The target is a bacterial protein of the MoaD/ThiS family, a group of small sulfur carriers.

Its sequence is: MKVIVESNLHISTLFEPPMEVELEGDGSLQSLLARLNERCRSIRFLEGGSVGDDVHEIVVNGQDLFSMPQGLDTPLREGDRVKVEVYMDPLGGG

The binder is a nanobody, which starts as: QVQLQESGGGLVQAGGSLRLSCAASGGTFSNLILGWFRQAPGKEREFVAASLIAARLIYYADSVRGRFTISRDNAKNTVYLEMNSLKPEDTAVYYCAATERRTYRVYRENLYDFWGQGTQVTVSS

This is the structural model for those sequences.
Amino acid sequence: MKVIVESNLHISTLFEPPMEVELEGDGSLQSLLARLNERCRSIRFLEGGSVGDDVHEIVVNGQDLFSMPQGLDTPLREGDRVKVEVYMDPLGGG
Amino acid sequence: QVQLQESGGGLVQAGGSLRLSCAASGGTFSNLILGWFRQAPGKEREFVAASLIAARLIYYADSVRGRFTISRDNAKNTVYLEMNSLKPEDTAVYYCAATERRTYRVYRENLYDFWGQGTQVTVSS
Repeated sequence: MKVIVESNLHISTLFEPPMEVELEGDGSLQSLLARLNERCRSIRFLEGGSVGDDVHEIVVNGQDLFSMPQGLDTPLREGDRVKVEVYMDPLGGG
Repeated sequence: QVQLQESGGGLVQAGGSLRLSCAASGGTFSNLILGWFRQAPGKEREFVAASLIAARLIYYADSVRGRFTISRDNAKNTVYLEMNSLKPEDTAVYYCAATERRTYRVYRENLYDFWGQGTQVTVSS
């Protein structure tokens, strides 16, 4: 399935939101963050089974992750919009 | 106005287990990020574990991952730290801490506005 990722992060050729991301595995929010780690290895989207240190906000279809009862196990659907905001300093190269 | 009270500390042999409890009063427990910190003699206080509001958003320090389990019971306004396979290096005063802030950087001590008095855990060799 494909979801749409929005972000304040933009890295030419590597991470260009808004962008479609194809999900593998169980289609969960955790799976999306793992996929983003593979796509952009300089940013810690998922770390130790939880939200990575570089992320300050995650919003799924306008709902903040903090208010989602399933947390990272939240199932995503085709066309879902996921905003992932990162700390801009320090982010490293890009 | 959030008040935290730890209990369950004590003396245990290496390899043993201990369960710490932290009862909260005042404020809205279900809105709190809850954390455990510890301070060994002569060392700075360090992060141990935290439980965020959303399910399964749980963080552990590397030194305790796989051995310690944090959990919360919103009905009892209580957070727990189950400690297994204890080592002498785990000897410390353990503090419960809480914040109403929203962040994933829960290892930072200055995030937490409310603190308990601490409970002593001593692991003998």

The site is mostly loops, with a short strand and helix. It combines hydrophobic residues (Val51, Val55, Leu65, Phe66) with acidic ones (Glu47, Asp53, Asp73). Numbering runs sequentially along each chain, without an antibody scheme. All structures and binding changes here are computed predictions, unconfirmed by experiment. Each variant is made from, and compared with, the best so far, called the working design.

What happens with Ile53Asp in CDR2 and Tyr104Arg in CDR3? Ile53 only grazes target Phe66, while Tyr104 rests against target Val51, Val55, His56, Leu65 and Phe66. Predicted affinity is far lower, and no reliable complex emerges. A charge probably suits that largely hydrophobic patch poorly, though either edit could be responsible.

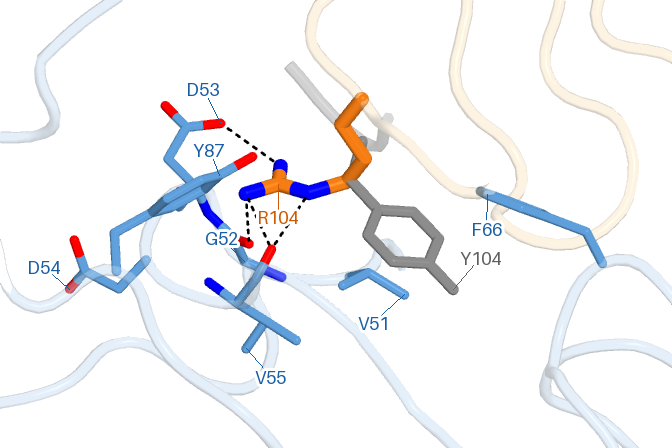
Tyr104Arg, with the old side chain gray, the new one orange, and target Val51, Gly52, Asp53, Asp54, Val55, Phe66 and Tyr87 blue. Dashes in these pictures mark polar contacts in a single prediction; the discussion ignores those that don't recur across predictions.

How about Tyr104Glu with Tyr59Leu? Tyr104 covers that same patch, and Tyr59 in CDR2 touches target Ser50 and hydrogen-bonds to the Val51 backbone. The pair is computed to be strongly unfavorable, leaving the binder's placement uncertain. Burying a carboxylate is a plausible cost, but the leucine may contribute.

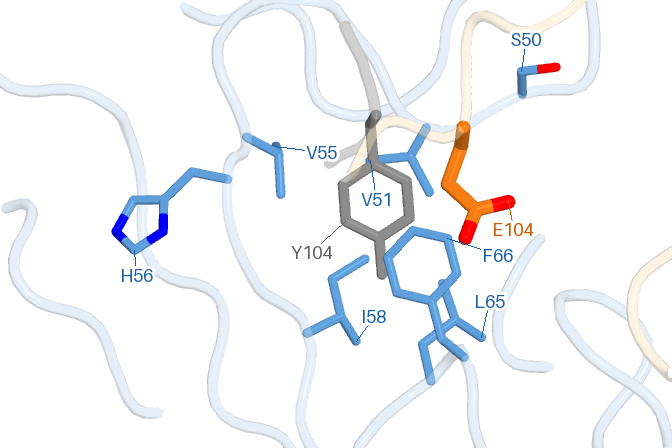
Tyr104Glu among target Val51, Val55, His56, Leu65 and Phe66.

What do Leu52Ala and Arg105Tyr do together? Leu52 in CDR2 leans on target Phe66. Arg105 in CDR3 touches target Tyr87 and holds Asp53 through a salt bridge and a backbone hydrogen bond. The result is much lower predicted affinity, with no dependable structure. Tyrosine cannot form that salt bridge, which may be part of the reason.

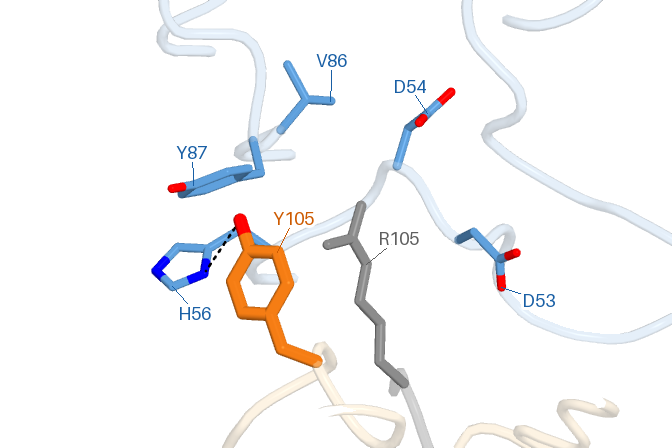
Arg105Tyr beside target Asp53, Asp54, His56 and Tyr87.

What if the edits are Leu52Trp and Thr103Met? Leu52 contacts target Phe66, and Thr103 in CDR3 brushes target Phe66 and Tyr87. This variant is computed to be highly unfavorable and cannot be placed with confidence. Two larger side chains might crowd the phenylalanine.

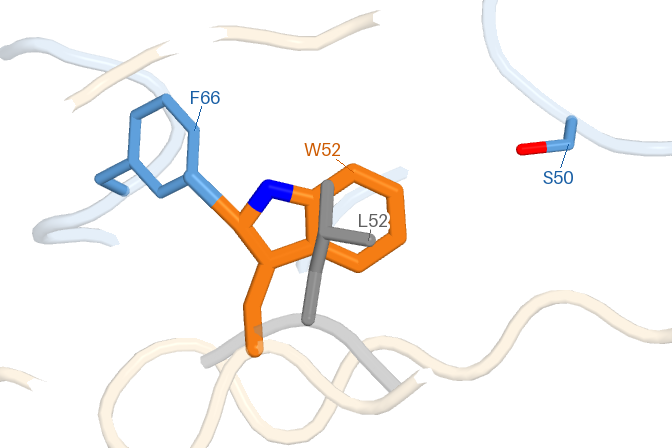
Leu52Trp with target Ser50 and Phe66.

How does Tyr104Phe fare alongside Arg105Tyr? The first removes the hydroxyl from the ring on the hydrophobic patch, and the second replaces the arginine holding target Asp53. Predicted affinity is far lower, and the binding geometry is unresolved. Both variants containing Arg105Tyr fare badly, which casts suspicion on it without isolating it.

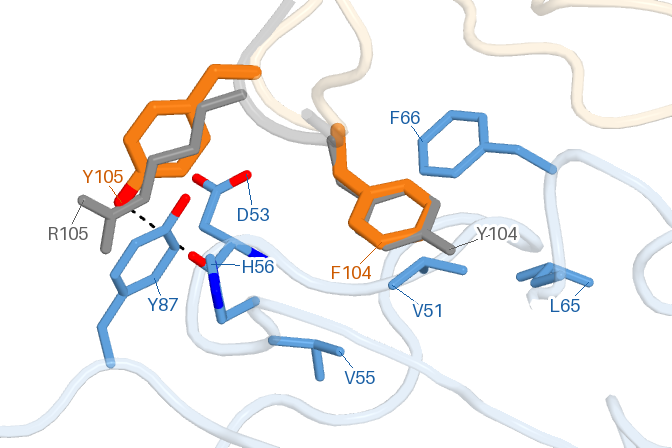
Tyr104Phe and Arg105Tyr against target Val51, Asp53, Val55, His56, Leu65, Phe66 and Tyr87.

What does Tyr59Asn do alone? It replaces the ring that meets target Ser50 and bonds to the Val51 backbone. Predicted affinity is about the same, and the working design stays. Asn59 only skims Ser50, while binder Leu57 gains contact with target Gly71. The tyrosine's hydrogen bond appears dispensable.

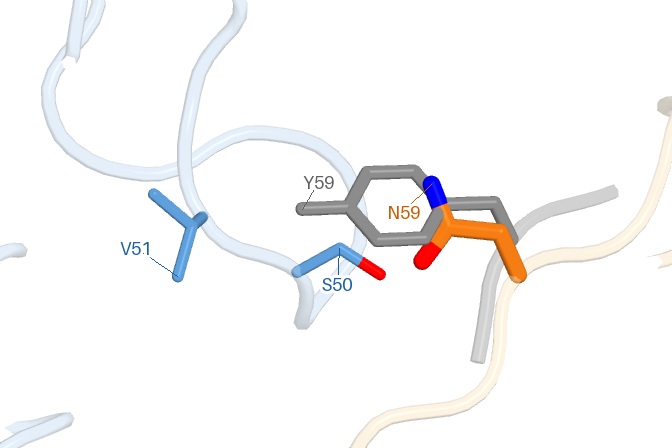
Tyr59Asn next to target Ser50 and Val51.

Does Tyr112Trp make a difference? This CDR3 tyrosine has no lasting contact with the target. The edit is computed to be roughly neutral and is not kept. Tryptophan makes no steady contact either, but target Asp53 trades its contacts with binder Tyr107 for a salt bridge to binder Arg108, perhaps an even exchange.

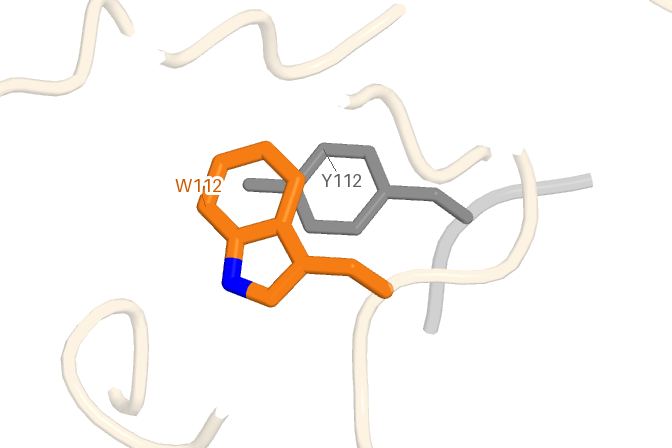
Tyr112Trp, with no target residue near enough to draw.

What comes of Ala54Trp with Arg56Asn, both in CDR2? Ala54 sits against target Phe66, and Arg56 forms a salt bridge with target Asp73. Predicted affinity is much lower, with no trustworthy pose. The added bulk, the lost charge pair or both could explain it.

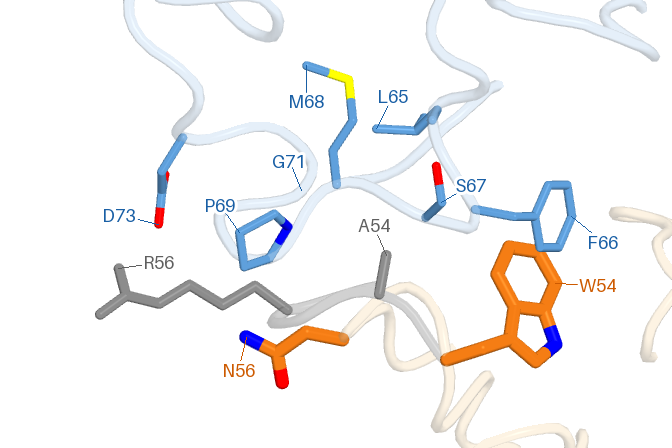
Ala54Trp and Arg56Asn laid onto the earlier design's pose, near target Phe66, Ser67, Met68, Pro69 and Asp73.

And Leu57Ala with Tyr104Ser? Leu57 in CDR2 touches target Leu65 and Leu72, and Tyr104 spans the adjoining patch. The combination is computed to be strongly unfavorable, and no clear binding mode remains. Both edits remove nonpolar surface that probably helps cover the target.

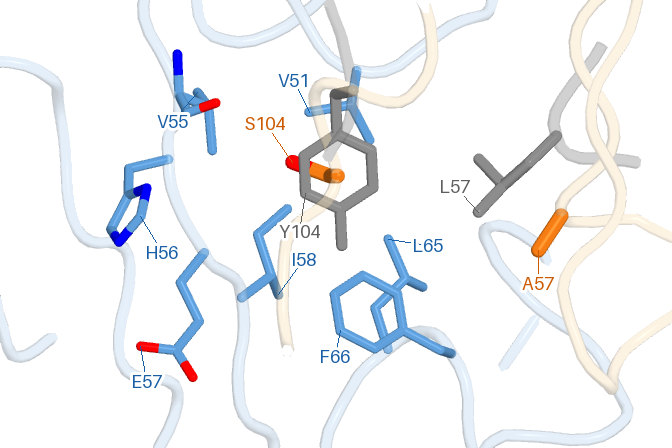
Tyr104Ser and Leu57Ala with target Val51, Val55, His56, Leu65 and Phe66.

What do two arginines, Ala54Arg and Tyr107Arg, do? Ala54 touches target Phe66, while Tyr107 in CDR3 lies against target Asp53 and hydrogen-bonds to it. Predicted affinity is higher, and both edits enter the working design. Arg107 forms a salt bridge with target Glu47, while Arg54 only brushes target Phe66 and Met68. Elsewhere, binder Arg108 pairs with target Asp53, and binder Arg56 bonds to the backbone of target Pro69. A better charge match to the acidic loop is a likely reason, though neither edit is tested alone.

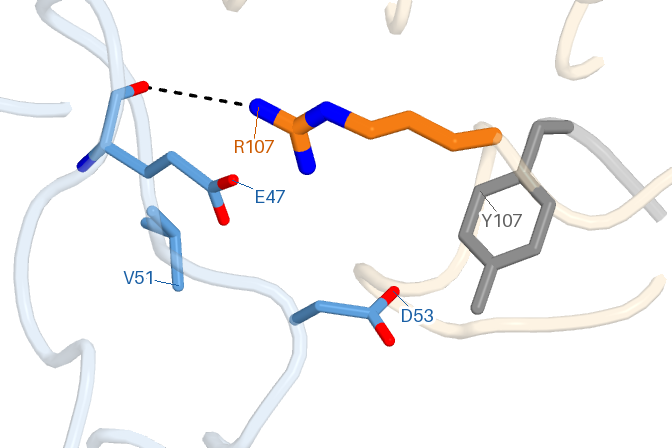
Tyr107Arg near target Glu47, Val51 and Asp53.

Where do Leu52Asp and Leu111Ile lead? Leu52 rests on target Phe66, whereas Leu111 in CDR3 has no steady partner on the target. The pair is computed to be favorable and is carried forward. Asp52 hardly reaches Phe66, and Ile111 makes no lasting contact. Binder framework Arg65 now meets target Gly48, and binder Arg107 gains a hydrogen bond to the target's Val51 backbone as Tyr59 loses its own. Binder Arg108 also comes near the like-charged target Arg44. These mixed shifts offer no simple explanation.

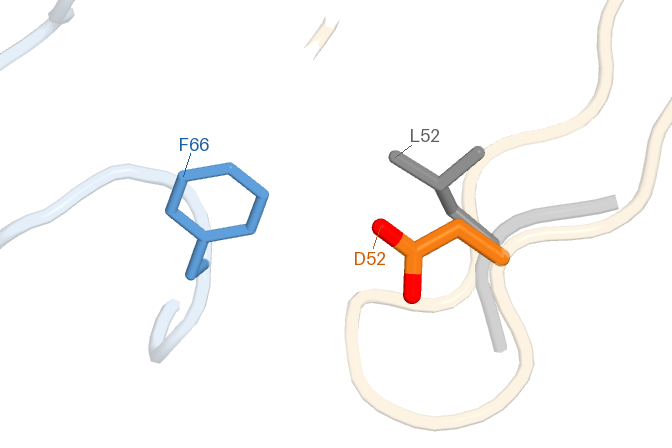
Leu52Asp beside target Phe66.

What follows from Arg54Ser with Arg107Tyr? Arg54 grazes target Phe66, while Arg107 pairs with target Glu47 and bonds to the backbones of Glu47 and Val51. Predicted affinity is far lower, and the complex becomes uncertain. Arg107 has more contacts to lose, making it the likelier cause, although the edits are not separated.

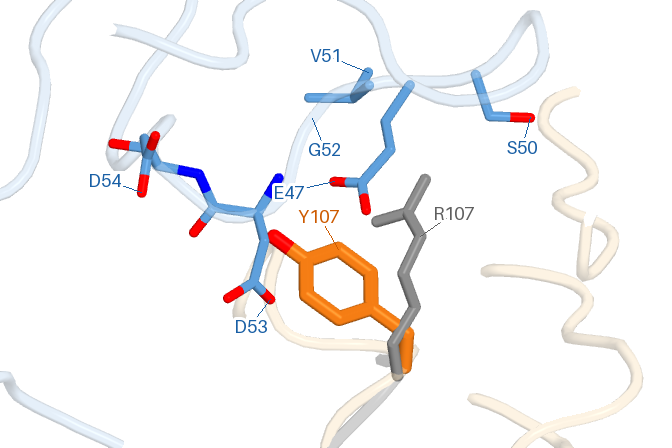
Arg107Tyr laid onto the earlier design's pose, near target Glu47, Ser50, Val51 and Asp53.

Does Ile111Leu, a return to the starting residue, change anything? Ile111 has no persistent target contact. The edit is computed to be unfavorable, so isoleucine stays. Leucine makes no steady contact either, leaving the difference unexplained by contacts. Isoleucine's branching close to the backbone may help shape CDR3.

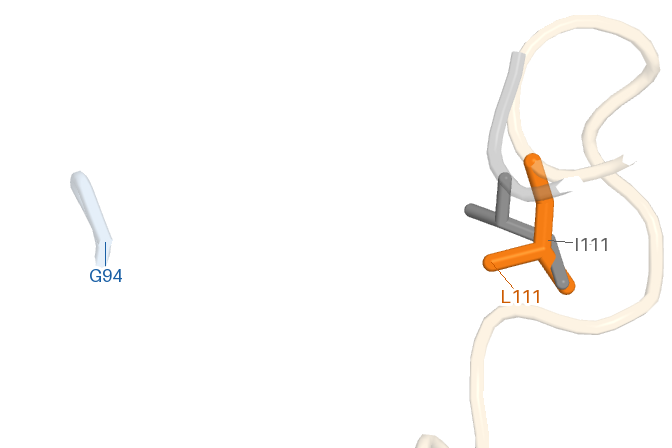
Ile111Leu with target Gly94.

How does Tyr59Val fare? In the working design, Tyr59 lies against target Ser50. Predicted affinity is much lower, with no convincing placement. Since asparagine is tolerated in the starting design, ring loss alone is a doubtful explanation. Valine's branched, nonpolar shape may fit badly, or the intervening edits may have changed what this position needs.

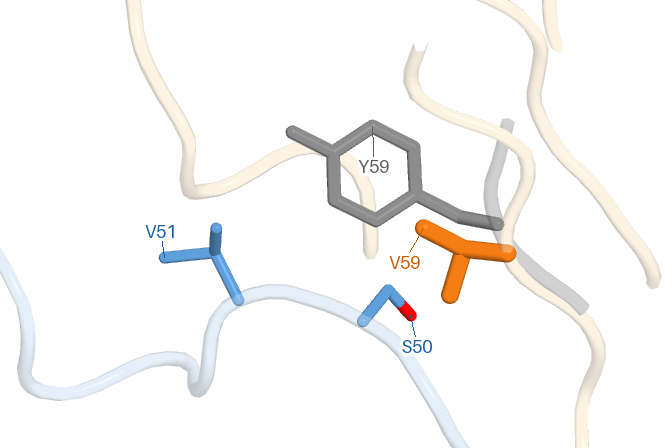
Tyr59Val next to target Ser50 and Val51.

What about Tyr104Leu on its own? Tyr104 now contacts target Val51, Val55, His56, Glu57, Leu65 and Phe66. The swap is computed to be strongly unfavorable. Leucine keeps the hydrophobic partners but loses His56 and Glu57, while binder Leu57 gains contact with target Leu65. Hydrophobicity alone seems insufficient here, and tyrosine's longer, flat, polar-tipped side chain probably matters.

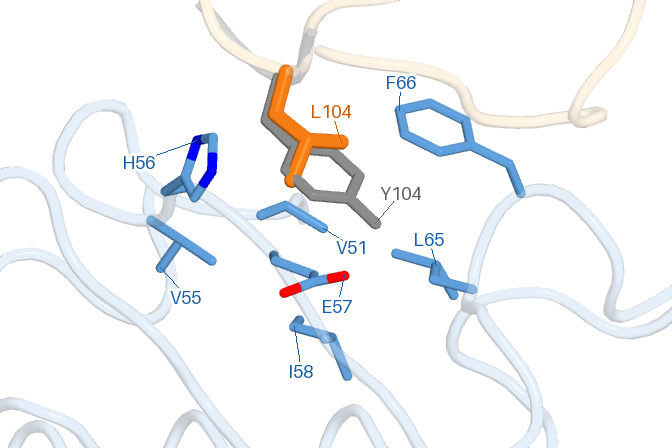
Tyr104Leu among target Val51, Val55, His56, Glu57, Leu65 and Phe66.

What is the effect of Arg56Lys with Arg105Thr? Arg56 hydrogen-bonds to the backbone of target Pro69. Arg105 does the same with target Asp53 and lies against it and Tyr87. Predicted affinity is far lower, and no pose is well supported. Lysine keeps a charge, but neither replacement has arginine's reach or broad hydrogen-bonding head, which may matter at either position.

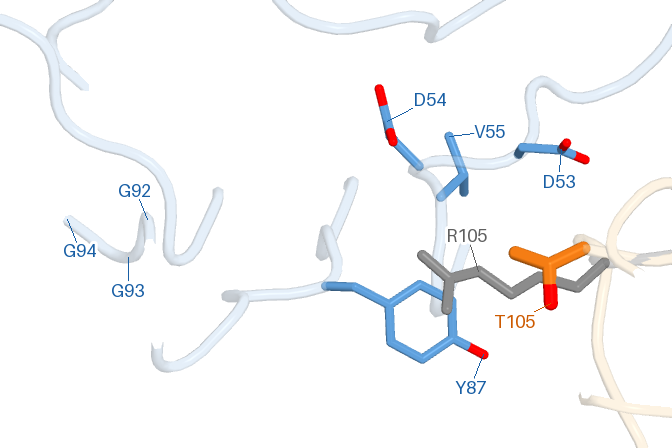
Arg105Thr near target Asp53, Asp54, Val55 and Tyr87.

How does Tyr104Arg behave when paired with Arg54Val? Tyr104 occupies the hydrophobic patch, and Arg54 lightly touches target Phe66. This pairing is computed to be highly unfavorable, without a reliable structure. That fits a poor match between arginine and the patch, though valine may share the blame.

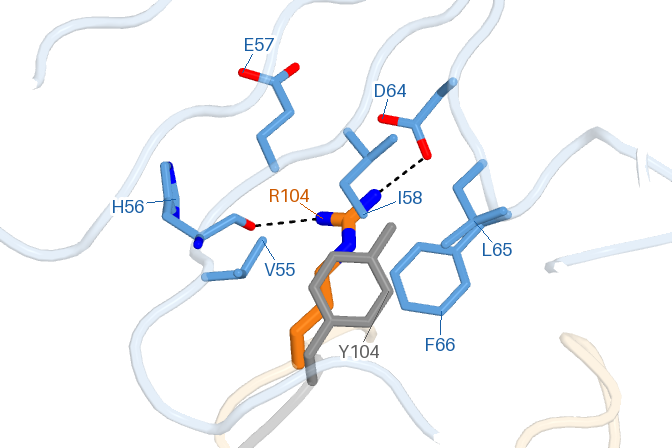
Tyr104Arg with target Val55, His56, Glu57, Asp64, Leu65 and Phe66.

What does Ala55Gly do? It removes a CDR2 methyl group that rests on target Phe66. Predicted affinity is higher, and the edit joins the working design. Gly55 has no steady target contact, but neighboring Arg54 now bonds to the backbone of target Phe66 and touches Ser67, while binder Leu57 meets target Leu65. Glycine's small size and flexibility may let the loop settle against the target's helix.

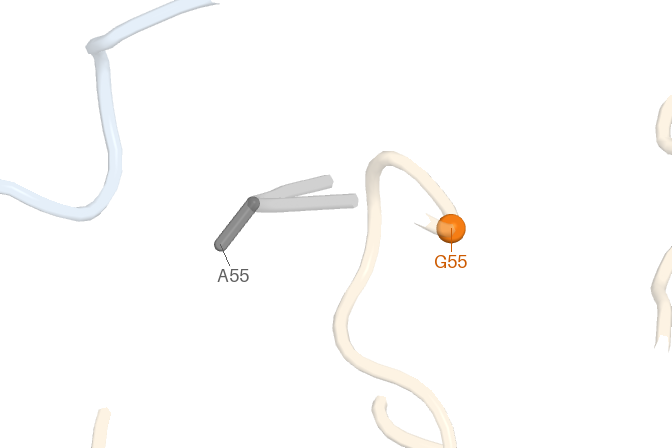
Ala55Gly, with the old binder laid onto the new pose and no target residue near enough to draw.

That variant is the best overall, carrying Leu52Asp, Ala54Arg, Ala55Gly, Tyr107Arg and Leu111Ile. Its predicted affinity is far higher than the starting design's, and its interface is modelled with confidence.

Its sequence is: QVQLQESGGGLVQAGGSLRLSCAASGGTFSNLILGWFRQAPGKEREFVAASDIRGRLIYYADSVRGRFTISRDNAKNTVYLEMNSLKPEDTAVYYCAATERRTYRVRRENIYDFWGQGTQVTVSS

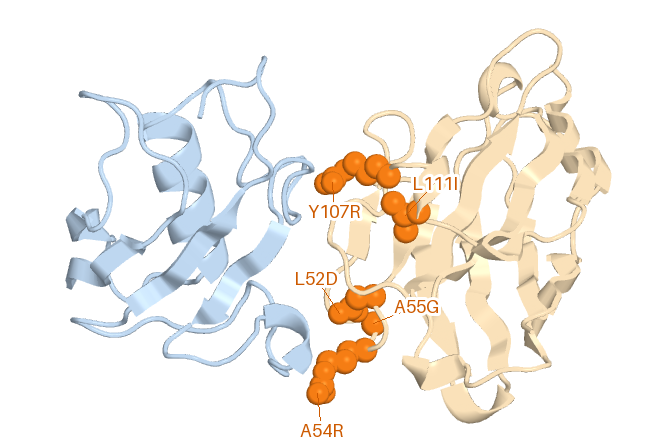
The final complex, with the target pale blue, the binder pale orange and side chains that differ from the start as orange spheres.

For this target, the predictions favor an aromatic anchor surrounded by arginines. Binder Tyr104 covers the patch formed by target Val51, Val55, His56, Glu57, Leu65 and Phe66, with binder Leu57 and Arg102 adding contact at Leu65 and Phe66. Binder Arg107, Arg108 and Arg56 pair with target Glu47, Asp53 and Asp73, respectively. Hydrogen bonds to the target's backbone also seem useful, and binder Arg54, Arg56, Arg65, Arg105 and Arg107 all supply them.

The predictions also favor glycine at binder position 55 and isoleucine at 111, although neither steadily touches the target. The clearest things to avoid are leucine at 104 and valine at 59, where tyrosine lies against target Ser50. Charged or small residues at 104, and giving up arginine at 56, 105 or 107, also look costly, though that evidence comes only from paired edits.